# Antibody side chains at the surface of TsaB

The target is TsaB, the type 1 dimerization subunit of the tRNA (adenosine(37)-N6)-threonylcarbamoyltransferase complex, from a Candidatus Saccharibacteria bacterium.

Target sequence: MNILAIRTDKPEAELYAYKDKVELGQLKWQAHLKLSGTIHQKIEEILNKSSISLSELGGIVVFEGPGSFTGLRIGITVANALAYAQAIPVVACAGDDWLNEGIDRLASGNNDKIAKPEYGAPPHITQPRK

Starting antibody Fv, numbered sequentially along each chain: VH: QVQLVQSGAEVKKPGSSVKVSCKASGYTSTNYSISWVRQAPGQGLEYLGYILDYPGITNYNEKFKGRVTITADKSTSTAYMELSSLRSEDTAVYYCARRDVGTAGSPPRMVWGQGTMVTVSS VL: DVVMTQSPLSLPVTLGQPASISCRSSQSFEELKLYTVVNWFQQRPGQSPRRLIYKESNRDSGVPDRFSGSGSGTDFTLKISRVEAEDVGVYYCMQILGFLVTFGQGTKLEIK

A model of the two together, with the target as the first chain:
Amino acid sequence: MNILAIRTDKPEAELYAYKDKVELGQLKWQAHLKLSGTIHQKIEEILNKSSISLSELGGIVVFEGPGSFTGLRIGITVANALAYAQAIPVVACAGDDWLNEGIDRLASGNNDKIAKPEYGAPPHITQPRK
Amino acid sequence: QVQLVQSGAEVKKPGSSVKVSCKASGYTSTNYSISWVRQAPGQGLEYLGYILDYPGITNYNEKFKGRVTITADKSTSTAYMELSSLRSEDTAVYYCARRDVGTAGSPPRMVWGQGTMVTVSS
Amino acid sequence: DVVMTQSPLSLPVTLGQPASISCRSSQSFEELKLYTVVNWFQQRPGQSPRRLIYKESNRDSGVPDRFSGSGSGTDFTLKISRVEAEDVGVYYCMQILGFLVTFGQGTKLEIK
């Protein structure tokens, strides 16, 4: 299973690419107030670096917090939009072992369907209605 | 194998509502979406909306804002589409379609119901 | 609003010859490609639609290998290498963009 992991709780944003339990790559950058304008290109970059096409993604892990509400909202919205478009599971996790926990949950067939709700979408992405 | 069986044809008067059911049978997963699509006579496919089975999160086409409601009953494996304030132009075949969540590099199965003819006439 | 424009809308083809159907999205923002998926559907006369191609280029289970999909960004193509009698019907592209779902108008394929 090819896995993308997203963490955006702090000014330094983090992306990880995994195949099952094996790390294929990671990417960290100082997003500051530029997260919504940089995250899409960074996801493309880590997938290319890891030789994973979008159609080959099997699941997404997203960090749910605690942390910056604005940063978490953007990362979670991106995770949810990818999961829906690709028809793949998404799991939201917290704590120091969030990434390993998330990978194990995906391997067990878990799917949160929508990671914990944020108040809005990035300017270019429409969220599901209730 | 999953099959989707929809409720039977309906004839409705303008201003009324219709509720179409879509029951899944066979092996089913807990990770899927149910979409509703309609086709007016001689016309193309038109998307109405979807529901994620769990926890029942919906999205609707803006064209149908306030008139369409999509629900699901997990215990009976049945999804429903209700269209209110019916007009003659709502005459169409209404389809449900199920998209199961896939695994790495292999998207889920997709299955369509047989369609339900809804005729709106005075 | 996003519009998916198919071409041609009517496609008469000689049996055994190739066919090509194109679909163009009105959405052109480069960063939204990440959230975009295009699928292709076939509807034979009197039947429910059937998915042929998912995620631009992947054949669904049970779809003959004479069907292929390609494209990215705003331009997508469905090809049939050799048209058979059973291929008569209407073909639709469908774009998922984030949570927005849009069908093309349909292309009616007929045997000449």

All structures and binding effects here are computed, and only experiments could confirm them.

## CDR-L3 and CDR-H1

The first mutant combines VL F99N and V101Y. In the starting design, our initial incumbent, VL Phe99 rests against target Asn80, Ala81, Tyr84 and Pro128, while VL Val101 only grazes Tyr84. Put simply, the pair is predicted to make the antibody stick far less tightly. The mutant cannot be placed reliably on the target. Losing the phenyl ring may leave a gap, or the new tyrosine may crowd the site, but the two effects cannot be separated.

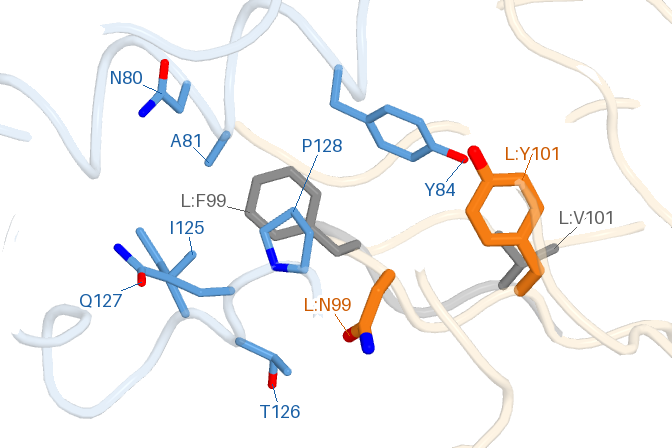
VL F99N and V101Y overlaid on the incumbent's pose near target Asn80, Ala81, Tyr84 and Pro128, with old side chains gray, new ones orange and target residues blue. Each close-up shows one of several predicted models, with close polar atoms joined by dashes; the text follows the consensus of the predictions, so the two can differ.

Next come VH S35W and VL G98P. VH Ser35 has no lasting contact with the target, and VL Gly98 brushes target Ala81, Tyr84 and Ala85. When these changes are modeled, the complex is stabilized, and the mutant becomes the incumbent.

VL Pro98 now sits against target Ala81, and VH Trp35 just reaches Tyr84. VH Arg99 gains a hydrogen bond to the backbone of target Ala85, although some packing is lost elsewhere. Proline may stiffen its loop and tryptophan may fill spare room, so either could account for the gain.

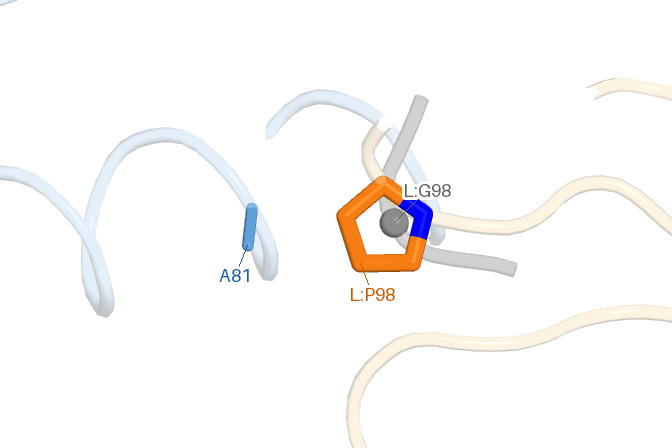
VL G98P beside target Ala81.

## CDR-L1 and the helix around target Glu44

VL L34R replaces a leucine nestled among target His40, Ile43, Glu44 and Leu54. Predicted binding after this change is sharply reduced, and the incumbent stays. No dependable bound arrangement emerges. Arginine could in principle pair with Glu44, but the patch probably needs a compact hydrocarbon, and burying a charge beside Ile43 and Leu54 would be costly.

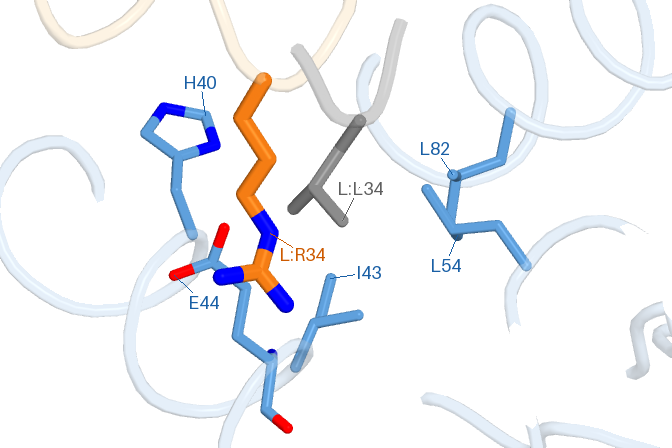
VL L34R overlaid on the incumbent's pose among target His40, Ile43, Glu44 and Leu54.

One position earlier, VL K33V changes a lysine that forms a salt bridge with target Glu44. In short, the antibody is expected to hold on much less tightly, so lysine is retained. The mutant's position on the target is uncertain. Valine cannot form the ion pair, which is the likeliest cause, though its branching near the backbone might also distort the loop.

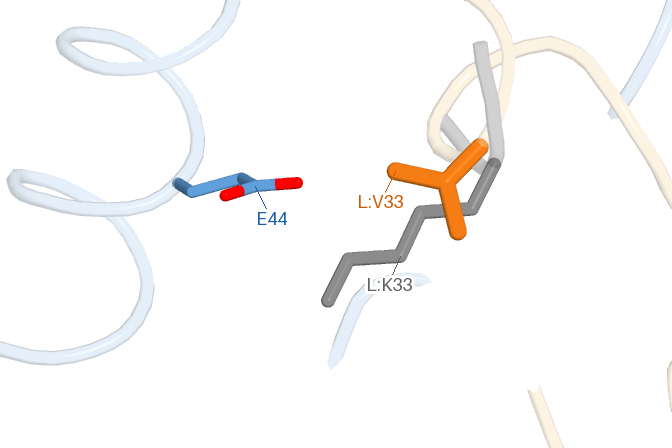
VL K33V beside target Glu44.

## The base of CDR-L3

VL V101S changes a valine that has no persistent target contact in the incumbent. In the model, this stabilizes the complex, and the serine is carried forward. It makes no lasting contact either. VL Pro98 gains packing against target Tyr84, while VH Asn31 loses packing against Lys113, and VH Leu52 and Ile57 lose it against Ile114. A smaller residue may let CDR-L3 settle differently, but the contacts give no clear explanation.

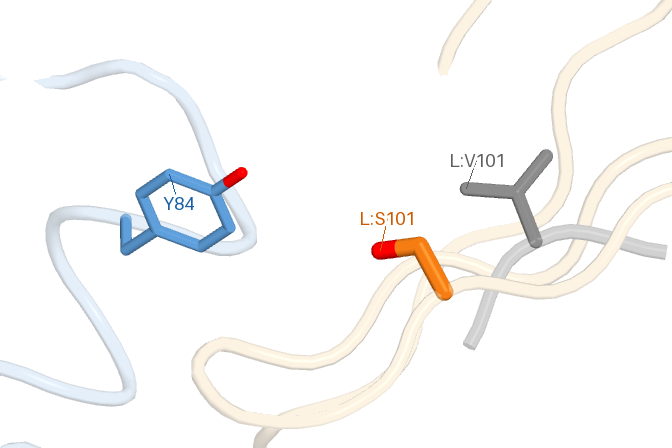
VL V101S with target Tyr84.

## CDR-H2 and CDR-L1

VH D53P replaces an aspartate that does not consistently touch the target. Computed binding after the change is improved, and this mutant takes over as incumbent. The proline also stays clear of the target, so contacts do not explain the result. Proline restricts backbone rotation and could help hold CDR-H2 in a useful shape.

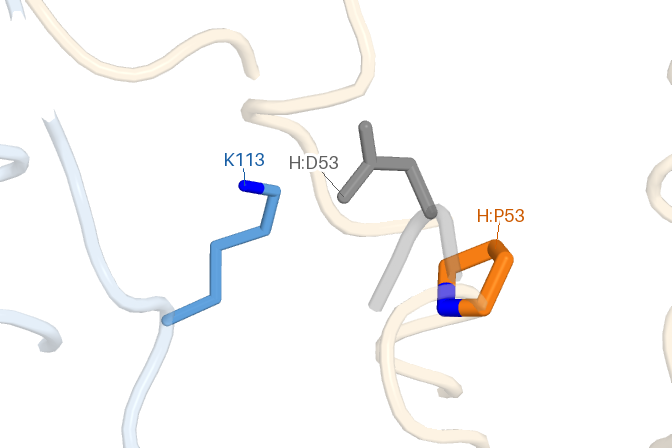
VH D53P with target Lys113.

Further along the loop, VH I57Q changes an isoleucine in glancing contact with target Lys116. Put simply, the antibody is predicted to stick about as before, and the incumbent is kept. The glutamine skims target Pro117, and VL Ile96 loses its packing against Tyr84. With so little contact, VH position 57 seems to accept either a hydrophobic or a polar side chain.

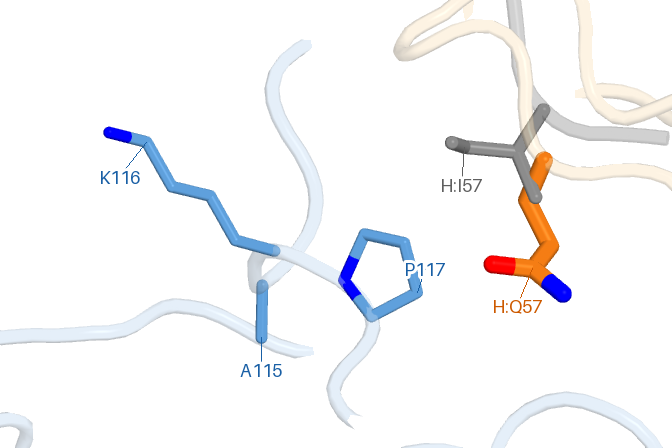
VH I57Q near target Ala115, Lys116 and Pro117.

The next mutant pairs VH Y54S with VL Y35V. VH Tyr54 has no regular partner on the target. VL Tyr35 hydrogen-bonds to target His40 and lies against His40, Val78, Ala81 and Leu82. When the pair is modeled, the complex is greatly destabilized, and neither change is kept. There is no trustworthy bound structure to inspect. Suspicion falls on the VL change, since valine lacks both the reach and the hydroxyl of tyrosine, but the VH change may contribute.

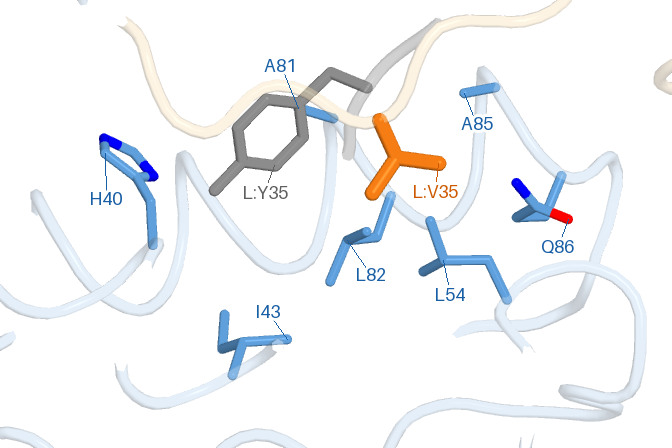
VL Y35V overlaid on the incumbent's pose near target His40, Ala81 and Leu82.

VH P55S exchanges a proline with no sustained target contact for serine. Predicted binding afterward is essentially unchanged, so the incumbent stands. The serine makes only light contact with target Pro117. A rigid ring apparently matters little at this point in the loop.

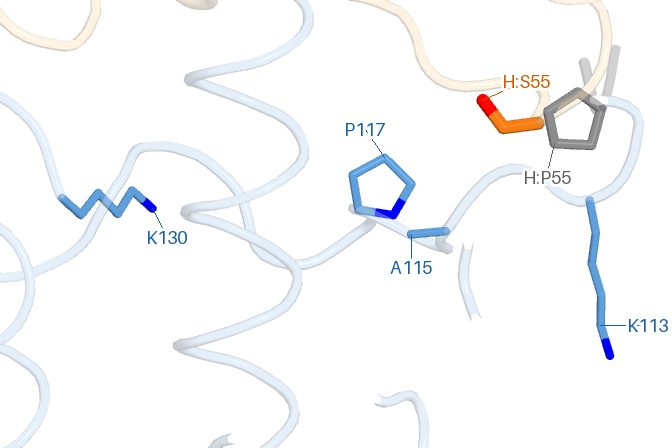
VH P55S near target Lys113, Ala115 and Pro117.

VH N59Y enlarges an asparagine that just reaches target Tyr119. In plain terms, the antibody is expected to stick less tightly, and the change is dropped. The tyrosine presses against target Ile125, the antibody shifts on the target, and VH Leu52 gains contact with Ile114. Making room for the ring may compromise the overall fit, so added contacts need not mean a better design.

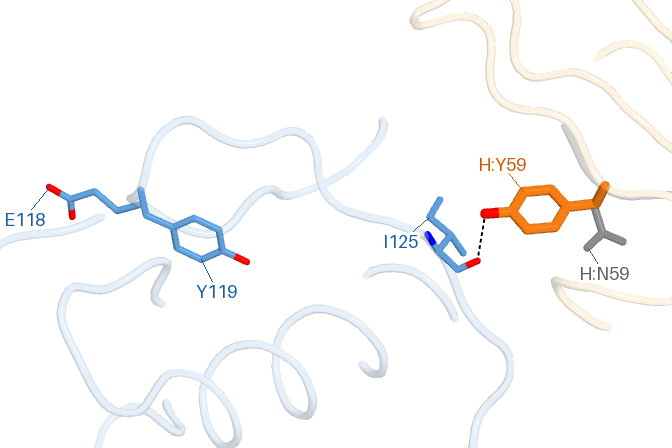
VH N59Y near target Glu118, Tyr119 and Ile125.

Back in CDR-L1, VL L34Q puts glutamine in place of the leucine that meets target His40, Ile43, Glu44 and Leu54. The modeled complex is strongly destabilized, and leucine stays. As with arginine, no reliable binding position is found. Glutamine is neutral, so charge alone cannot explain both results. The likelier common cause is the loss of a well-fitted hydrophobic side chain.

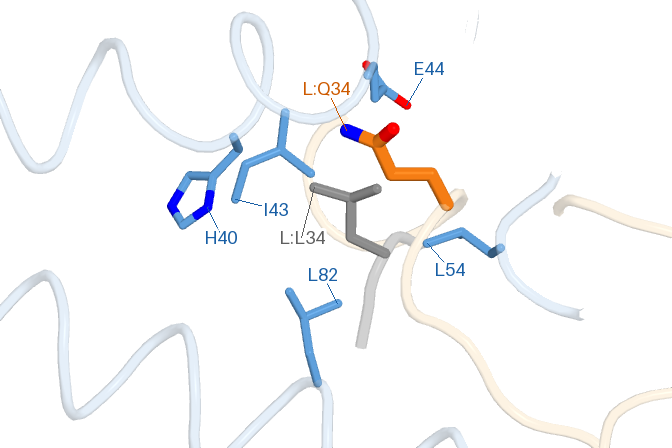
VL L34Q overlaid on the incumbent's pose among target His40, Ile43, Glu44 and Leu54.

VL Y35I changes only the tyrosine that hydrogen-bonds to target His40 and covers Val78, Ala81 and Leu82. Computed binding after this change is greatly reduced, and the incumbent remains. This mutant also lacks a well-defined placement. Hydrophobicity alone seems insufficient here: isoleucine, like valine, offers neither a broad ring nor a side-chain hydrogen bond. Which of those matters more remains open.

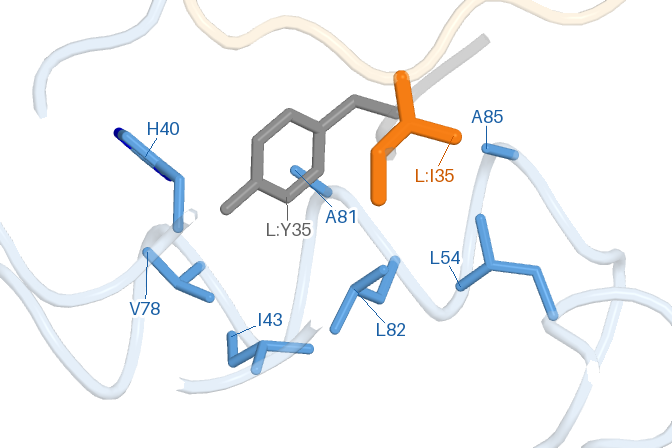
VL Y35I overlaid on the incumbent's pose near target His40, Val78, Ala81 and Leu82.

## CDR-H3 and the loop around target Ala87

VH V101Y and G105N are made together. VH Val101 lies against target Ala87, Ile88 and Pro89, whereas VH Gly105 has no stable contact. Put simply, the pair is predicted to make the antibody stick more tightly, and both changes join the incumbent.

VH Tyr101 keeps target Ala87 and Ile88 and trades Pro89 for Lys113, while VH Asn105 hydrogen-bonds to the backbone of target Ser108. The antibody also shifts: VH Leu52, VL Val37 and VL Lys55 gain packing against target Ile114, Gln86 and Ser55 respectively, and VL Ile96 loses it against Tyr84. The ring's longer reach and the new hydrogen bond are both plausible contributors.

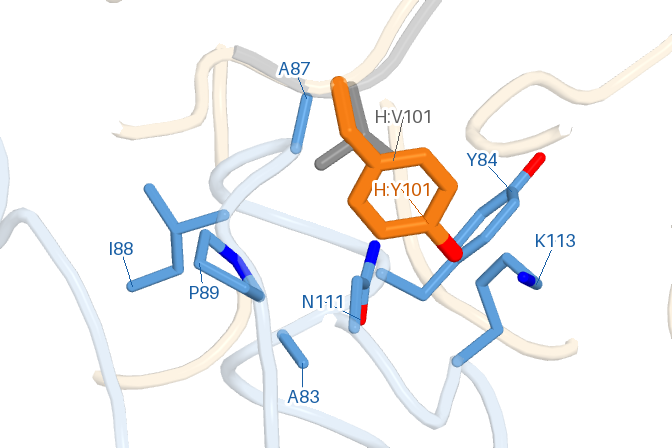
VH V101Y near target Ala87, Ile88, Pro89 and Lys113.

Another mutant combines VH Y101R with VL L32I. VH Tyr101 contacts target Ala87, Ile88 and Lys113, and VL Leu32 grazes target Pro128. When these changes are modeled, the complex is destabilized, so neither is adopted.

VH Arg101 lies along target Ala83, Ala87 and Ile88 but no longer meets Lys113, and VL Ile32 finds no lasting partner. VH Asn31 loses its hydrogen bond to target Lys113, and VH Leu52 its contact with Ile114. Repulsion between the arginine and Lys113 would fit these losses, although the VL change could share the blame.

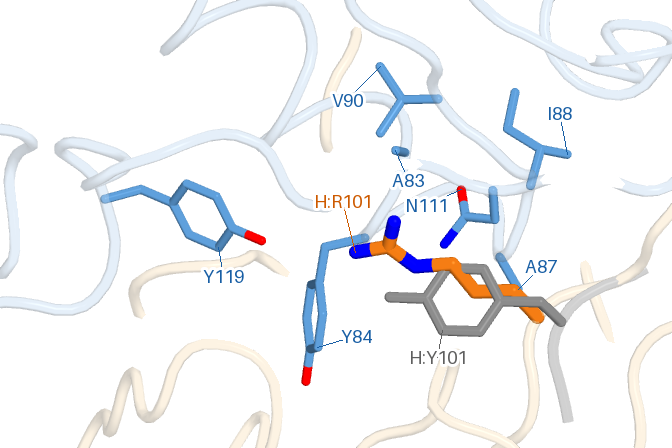
VH Y101R near target Ala83, Ala87 and Ile88.

## The interface as a whole

The best design carries VH S35W, D53P, V101Y and G105N with VL G98P and V101S. It is predicted to bind far better than the start, and its interface is modeled with confidence.

Its sequence: VH: QVQLVQSGAEVKKPGSSVKVSCKASGYTSTNYSIWWVRQAPGQGLEYLGYILPYPGITNYNEKFKGRVTITADKSTSTAYMELSSLRSEDTAVYYCARRDYGTANSPPRMVWGQGTMVTVSS VL: DVVMTQSPLSLPVTLGQPASISCRSSQSFEELKLYTVVNWFQQRPGQSPRRLIYKESNRDSGVPDRFSGSGSGTDFTLKISRVEAEDVGVYYCMQILPFLSTFGQGTKLEIK

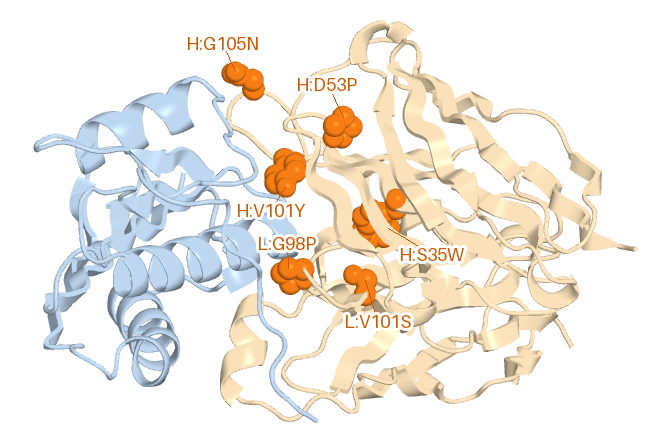
The whole final complex, with the target pale blue, the antibody pale orange and side chains that differ from the start as orange spheres.

In CDR-L1, the predictions strongly favor VL Lys33 opposite target Glu44, hydrophobic VL Leu34 against Ile43 and Leu54, and aromatic VL Tyr35 hydrogen-bonded to His40. Around target Tyr84, the favored design uses VH Tyr50 for packing and VH Trp35, which in the final model forms a hydrogen bond to it. VL Pro98 rests on target Ala81 nearby.

The target's backbone is another foothold. VH Arg99, VL Lys55 and VH Gly102 hydrogen-bond along the stretch from Tyr84 to Ala87, although none of them is varied here. In CDR-H3, the predictions favor aromatic VH Tyr101 and polar VH Asn105 as a pair. Away from direct contact, they prefer proline at VH 53 and a small serine at VL 101, while VH 55 and 57 tolerate the polar replacements tried.

The predictions argue against polar or charged residues at VL 34, smaller aliphatic ones at VL 35, loss of the lysine at VL 33 and a bulky ring at VH 59. On the less direct evidence of paired changes, they also discourage giving up VL Phe99, enlarging VL 101 or placing a positive charge at VH 101.